Nanobody variants against a DUF559 domain-containing protein from Alphaproteobacteria

Target sequence: MVEKRLTGTARKLRGDPTEAEKMLWTRLRAGQIDGFKFVRQFPIGAHVADFACRGARLVIELDGGQHASSDSDAPRTALIEAHGYRVIRFWNHDVLANMDGVLESIRAELMLARNRGPLLP

Starting nanobody (both chains numbered sequentially): EVQLVESGGRLVRTGGSLRLSCAASGSTSSIRAMGWFRQAPGKEREVVALIGWNSGETWHADFVKGRFTISRDNAKNTVYLQMNSLKPEDTAVYYCAAFGVRKGGPYWGQGTQVTVSS

Backbone model:
């Protein structure tokens, strides 16, 4: 029997992280941004978000450029928001070419999170 | 596409007050937050204040505590920065920024000069 321990989720986590996902993770990991802790491949409902900070109720998603229309994101955003998270999105090319702008946007959301209510248990 | 237009920067005396405005137009429905940044000559751009677009939650940098207040008018898609008790060290170009906008955000305005004389 050929092993089946590589599930779709595990294969996704190990198989093909984009270069943009790898680059952004090097800046998010280990609480580097004001002590906020991020995790990768965060399950939320039937989906897996690219990154999440549970302490700030923030989800970050990266796009490869196929999402030219905001309407294709609305159901996914509604699901994430229904779980108490805000979602921000970046193009992969912006992560690769404008990391400073991406980090400014992330930090802005983290700063504002200090005024949100406590996370639900 | 989001366009940001700042206004209100001018010369004021130490201790004076000034209100900056930033009107957002275009695809504003995807904005998650807005803010004011400033950059003095030879210094890095720094965040002054932030406001959540839908929530109205605010954040202010410690160096402006009690002196500056960010606010918004959702009907006009406009954010404001009320600046009181101005000091010469507040002299800078003030930039409005919008965050959470897809397609290459953050978006920046052109900046408005604030000069505080002694």

All structures and effects on binding here were computed by a prediction model, not measured.

1. Predicted binding after Lys103Val/Gly105Thr was about the same, so the starting design remained the running best. In CDR3, Lys103 had rested against the target's Trp91, which valine only grazed, while Thr105 settled against target Asp94 and Gly101. Binder Gly104 lost its backbone hydrogen bond to Asp94, and binder Arg32 gained a salt bridge to target Glu109. The gains and losses may have cancelled.

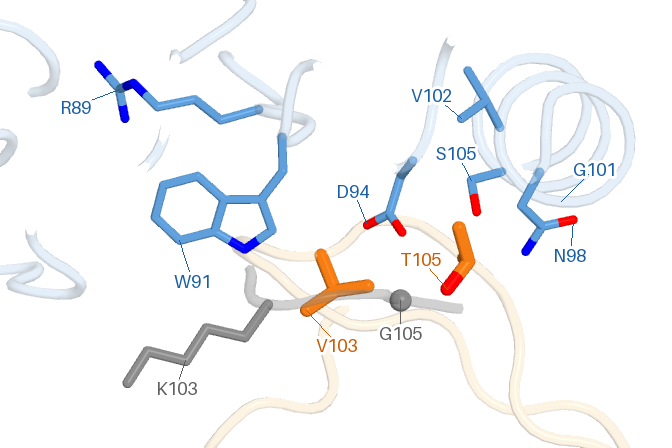
Lys103Val/Gly105Thr near target Trp91, Asp94 and Gly101, with old side chains in gray, new ones in orange and target residues in blue. Each close-up shows one of several predicted models, with close polar atoms joined by dashes; a bond that most other predictions lack is treated as absent in the text.

2. With Ala33Lys/Arg102Leu, predicted affinity fell sharply. The binder's Arg102 had formed a salt bridge with target Asp73 and lain against target Arg89, while its Ala33 lightly touched target Glu109 and Leu112. The variant could not be placed on the target with confidence. Losing the salt bridge or crowding a lysine against the helix could each have been responsible.

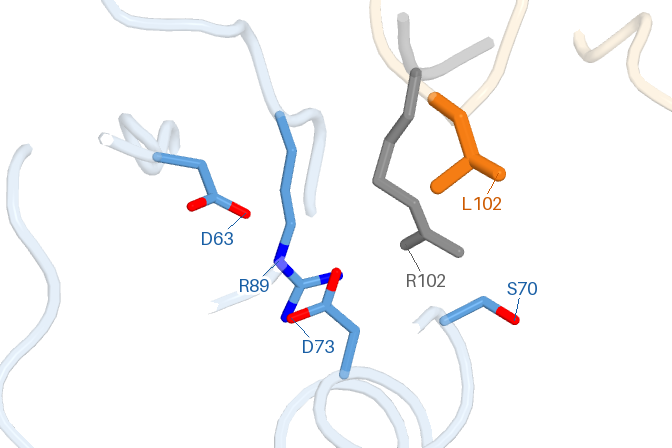
Arg102Leu beside target Asp63, Ser70, Asp73 and Arg89.

3. The Gly104Leu variant's modelled engagement with the target faded. Leucine leaned on target Asp94, replacing glycine's backbone hydrogen bond to that residue. The first variant had lost the same bond at no net cost, so leucine's shape may have been a poor match for this part of CDR3.

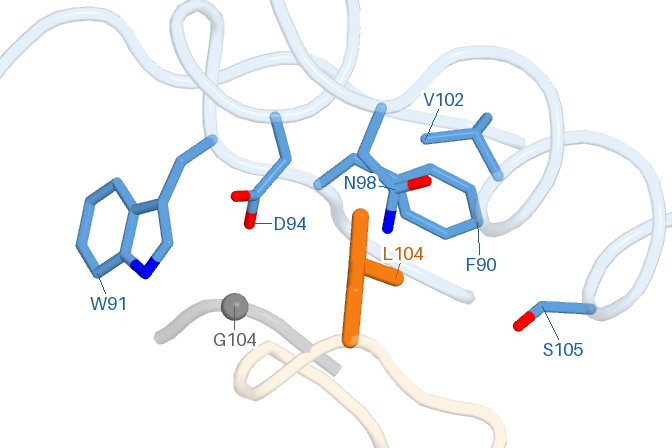
Gly104Leu among target Trp91, Asp94, Asn98 and Val102.

4. The Ala33Ile variant was predicted to bind more tightly than the running best and took its place. Where alanine had hardly reached the target, this CDR1 isoleucine fitted against Ala108, Glu109 and Leu112 on a target helix. The neighbouring binder Arg32 gained a salt bridge to Glu109 and now lay near target Arg86 instead of Arg89. The larger side chain probably filled spare room along the helix.

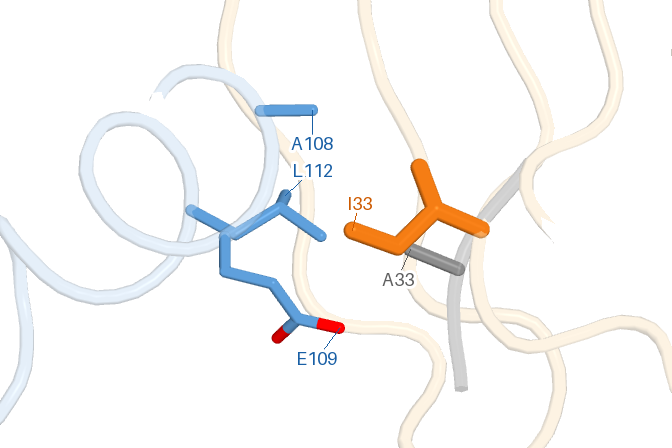
Ala33Ile facing target Ala108, Glu109 and Leu112.

5. Thr58Phe did essentially nothing to computed binding. In the running best, this CDR2 threonine only brushed target Leu112 and Asn115, whereas Phe58 formed a backbone hydrogen bond to Asn115. That bond needs no aromatic ring, so the extra bulk apparently went unused.

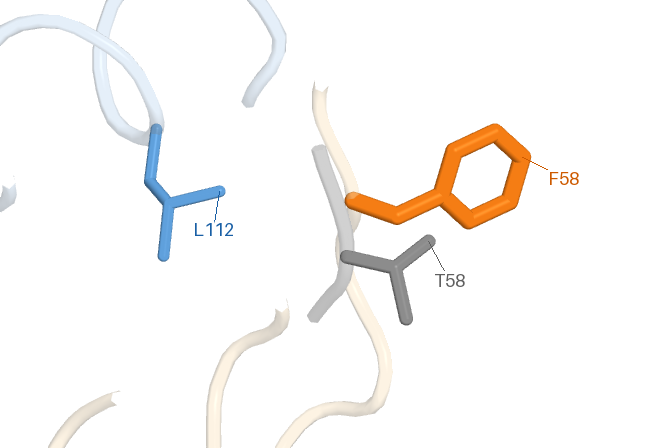
Thr58Phe near target Leu112.

6. The prediction for Pro106Asn was that it left binding about unchanged. Proline had sat against target Glu104, and asparagine hydrogen-bonded to that residue and to the backbone of target Gly101. Binder Lys103 gained salt bridges to target Asp63 and Asp73, while binder Arg102 came off target Trp91. Polar contacts seemed an even trade for the lost packing.

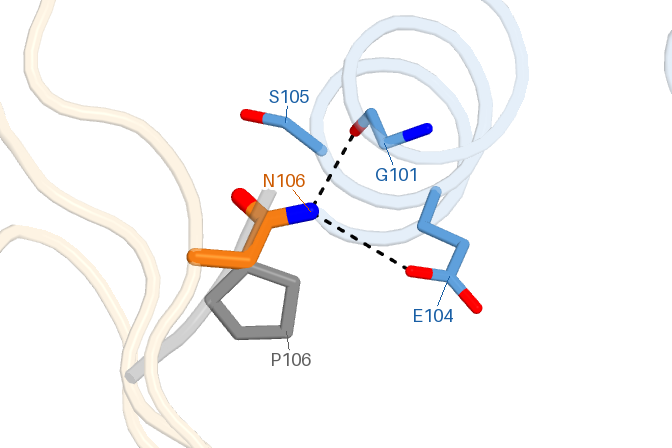
Pro106Asn beside target Gly101, Glu104 and Ser105.

7. Predicted binding after Leu50Val/Ser55Asn was far weaker. In CDR2, Leu50 had spanned target Ala108, Met111 and Leu112, but the shorter valine reached only Leu112. Ser55 had made no steady contact, and Asn55 merely skimmed target Arg86. Binder Pro106 also parted from target Glu104. Poorer coverage of the hydrophobic patch was the likelier cause, although neither substitution was tested alone.

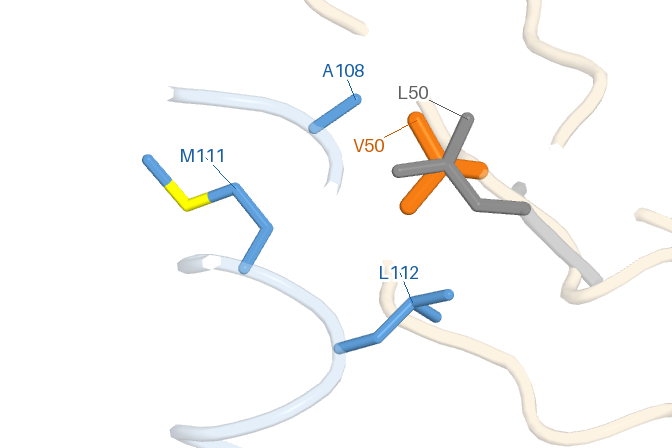
Leu50Val facing target Ala108, Met111 and Leu112.

8. With Glu57Asp, expected affinity stayed about where it was. The binder's glutamate had formed a salt bridge with target Arg86, and the shorter aspartate lay against target Arg116 and paired with it instead. With two arginines nearby, the acid apparently exchanged one partner for a comparable one.

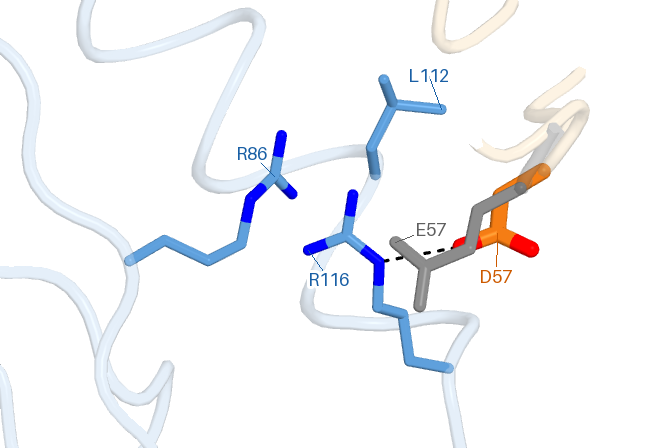
Glu57Asp with target Arg86, Leu112 and Arg116.

9. The Phe99Pro variant's predicted hold on the target weakened greatly. The CDR3 phenylalanine had stretched across target Glu104, Ser105 and Ala108, and proline kept only Ala108. Binder Arg102 also lost its salt bridge to target Asp63 and its contacts with target Arg89 and Trp91. Besides removing a broad ring, proline may therefore have redirected the loop.

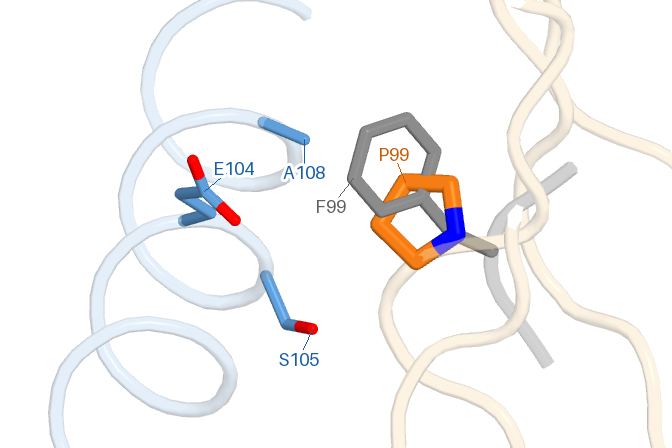
Phe99Pro beside target Glu104, Ser105 and Ala108.

10. The Gly52Asp complex was modelled as about as tight as that of the running best. Glycine had scarcely met target Leu112, while aspartate formed salt bridges with target Arg86 and Arg116. These brought no clear benefit, perhaps because pairing charges near the surface often only repays the cost of stripping away their water.

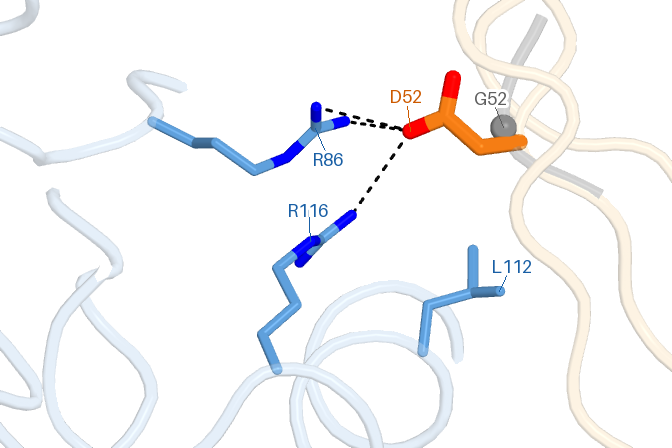
Gly52Asp near target Arg86, Leu112 and Arg116.

11. Relative to the running best, Pro106Leu reduced predicted binding. Leucine contacted target Gly101 instead of Glu104. Binder Arg102 lost its contacts with target Asp63, Arg89 and Trp91, while binder Lys103 picked up Asp63, Asp73 and Arg89. Asparagine at this position had kept a link to Glu104 and disturbed Arg102 less, which may explain the difference.

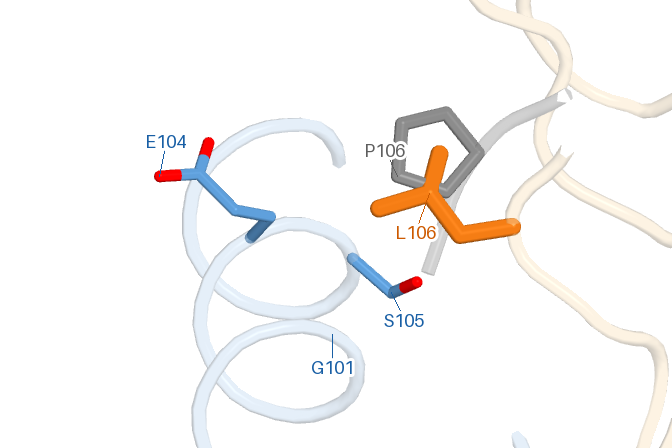
Pro106Leu beside target Gly101, Glu104 and Ser105.

12. The computed call on Gly104Pro was that it strengthened binding, and it joined Ala33Ile in the running best. Glycine had made a backbone-to-backbone hydrogen bond with target Val102, whereas proline nestled among target Asp94, Asn98, Gly101 and Val102. The backbones of binder Lys103 and Gly105 gained hydrogen bonds to target Ser105, and Gly105 also bonded to the backbone of Gly101. Unlike leucine, the compact ring probably held the loop in a shape that suited the helix.

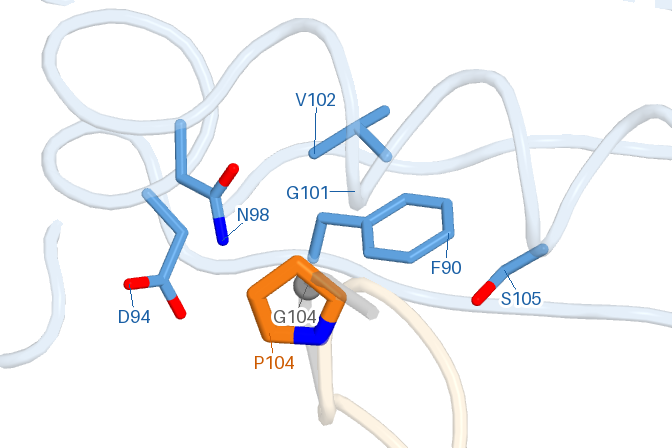
Gly104Pro among target Asp94, Asn98, Gly101, Val102 and Ser105.

13. Modelled binding after Ile33Asn/Trp59Gln was much the same. Asn33 gave up isoleucine's contact with target Ala108 but stayed against Leu112 and hydrogen-bonded to Glu109. Gln59 covered target Met111 and Leu112 as tryptophan had, although binder Thr58 lost its backbone bond to target Asn115. Polar side chains seemed acceptable in this pair, perhaps because both still reached the helix.

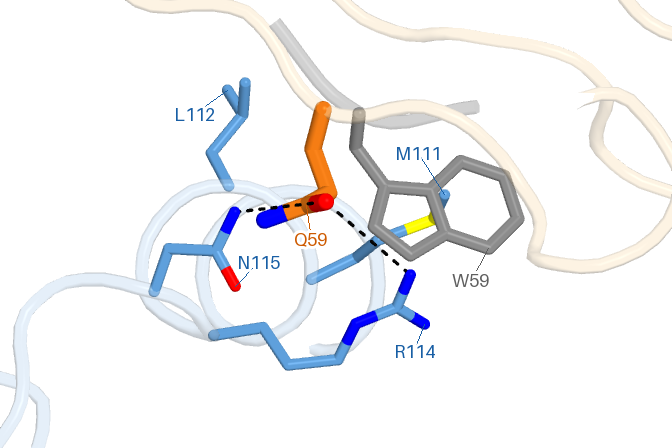
Trp59Gln near target Met111, Leu112 and Asn115.

14. With Gly105Arg, computed affinity decreased. Glycine's backbone had hydrogen-bonded to target Gly101 and Ser105, and arginine lost both bonds and rested on target Asn98. Binder Pro104 gained a backbone bond to Ser105, apparently too little to compensate. In this loop arrangement, having no side chain probably let the backbone approach the helix closely.

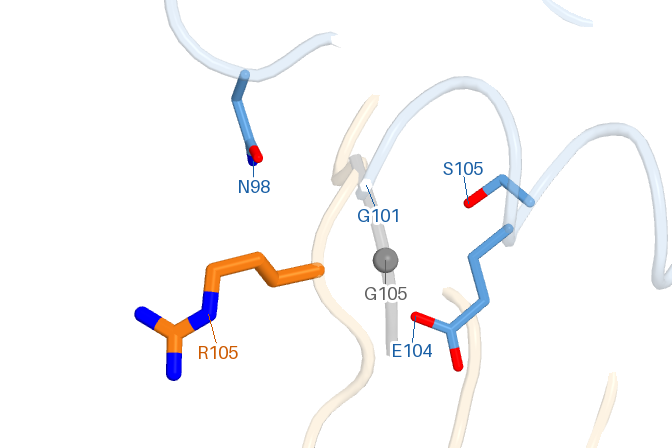
Gly105Arg beside target Asn98, Gly101, Glu104 and Ser105.

15. The Trp59Val/Lys103Val variant's predicted engagement held steady. Val59 kept tryptophan's contacts with target Met111 and Leu112 and added Asn115, while Val103 preserved lysine's backbone hydrogen bond to target Ser105. Neither the large ring nor the positive charge appeared essential.

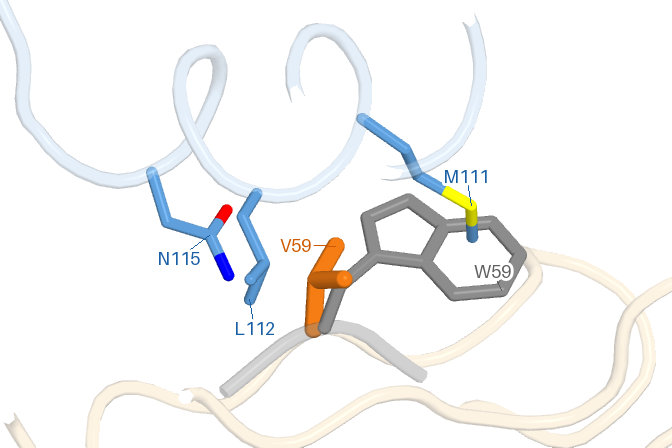
Trp59Val facing target Met111, Leu112 and Asn115.

16. The Met34Val/Gly100Val variant was computed to bind more tightly than the running best, and both substitutions were carried forward. Neither binder position, in CDR1 and CDR3 respectively, touched the target consistently before or after, so the contacts did not explain the gain. Better internal support for the loops was one possibility, but neither valine could be credited separately.

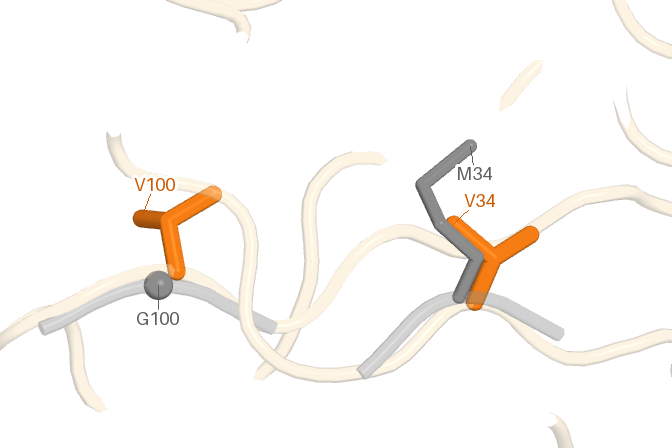
Met34Val/Gly100Val in the binder, with no target residue close enough to be drawn.

17. Glu57Asp, made this time on the updated running best, did next to nothing to predicted binding. Here glutamate had lain against target Arg116 and formed a salt bridge with it, while aspartate only grazed target Leu112. That the bridge could go without a clear penalty suggested it contributed little.

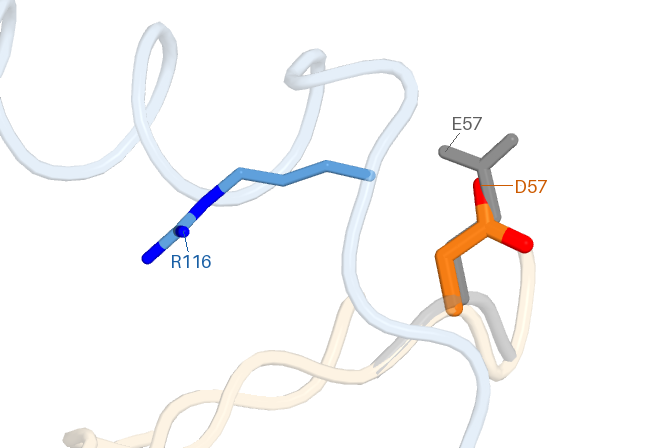
Glu57Asp near target Arg116.

The best design overall was variant 16, which carried Ala33Ile/Met34Val/Gly100Val/Gly104Pro. It was predicted to bind far better than the start, and its interface was modelled with confidence.

Its sequence: EVQLVESGGRLVRTGGSLRLSCAASGSTSSIRIVGWFRQAPGKEREVVALIGWNSGETWHADFVKGRFTISRDNAKNTVYLQMNSLKPEDTAVYYCAAFVVRKPGPYWGQGTQVTVSS

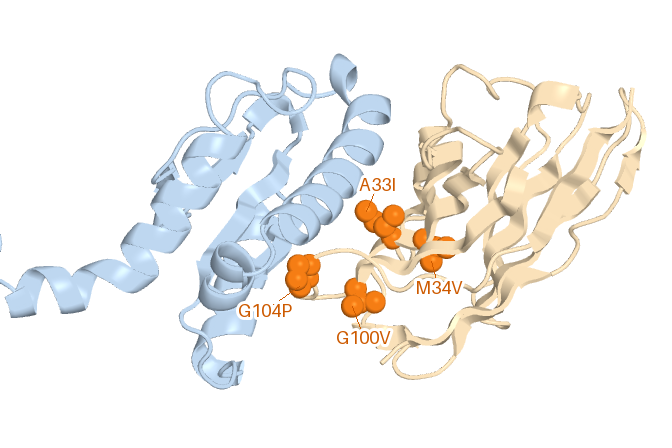
The whole final complex, with the target in pale blue, the binder in pale orange and the side chains that differ from the start as orange spheres.

The predictions favored a binder that covered the target helix from Gly101 to Arg116. Around target Ala108, Met111 and Leu112, that meant a side chain with more reach than alanine at binder position 33, such as isoleucine, and probably the full length of Leu50. Further along, they favored the ring of binder Phe99, a compact proline at 104, glycine at 105, and a residue at 106 that stayed in touch with target Glu104. Binder Arg102, paired with target Asp63 and Asp73, looked worth keeping, though it was never changed alone. Valines at binder positions 34 and 100 helped as a pair without steady target contact.

The substitutions to avoid were proline at binder position 99, leucine at 104 or 106, arginine at 105, and the pairs Ala33Lys/Arg102Leu and Leu50Val/Ser55Asn. Binder positions 52, 57, 58, 59 and 103 tolerated what was tried, and extra salt bridges to target Arg86 and Arg116 offered less predicted benefit than a close fit along the helix.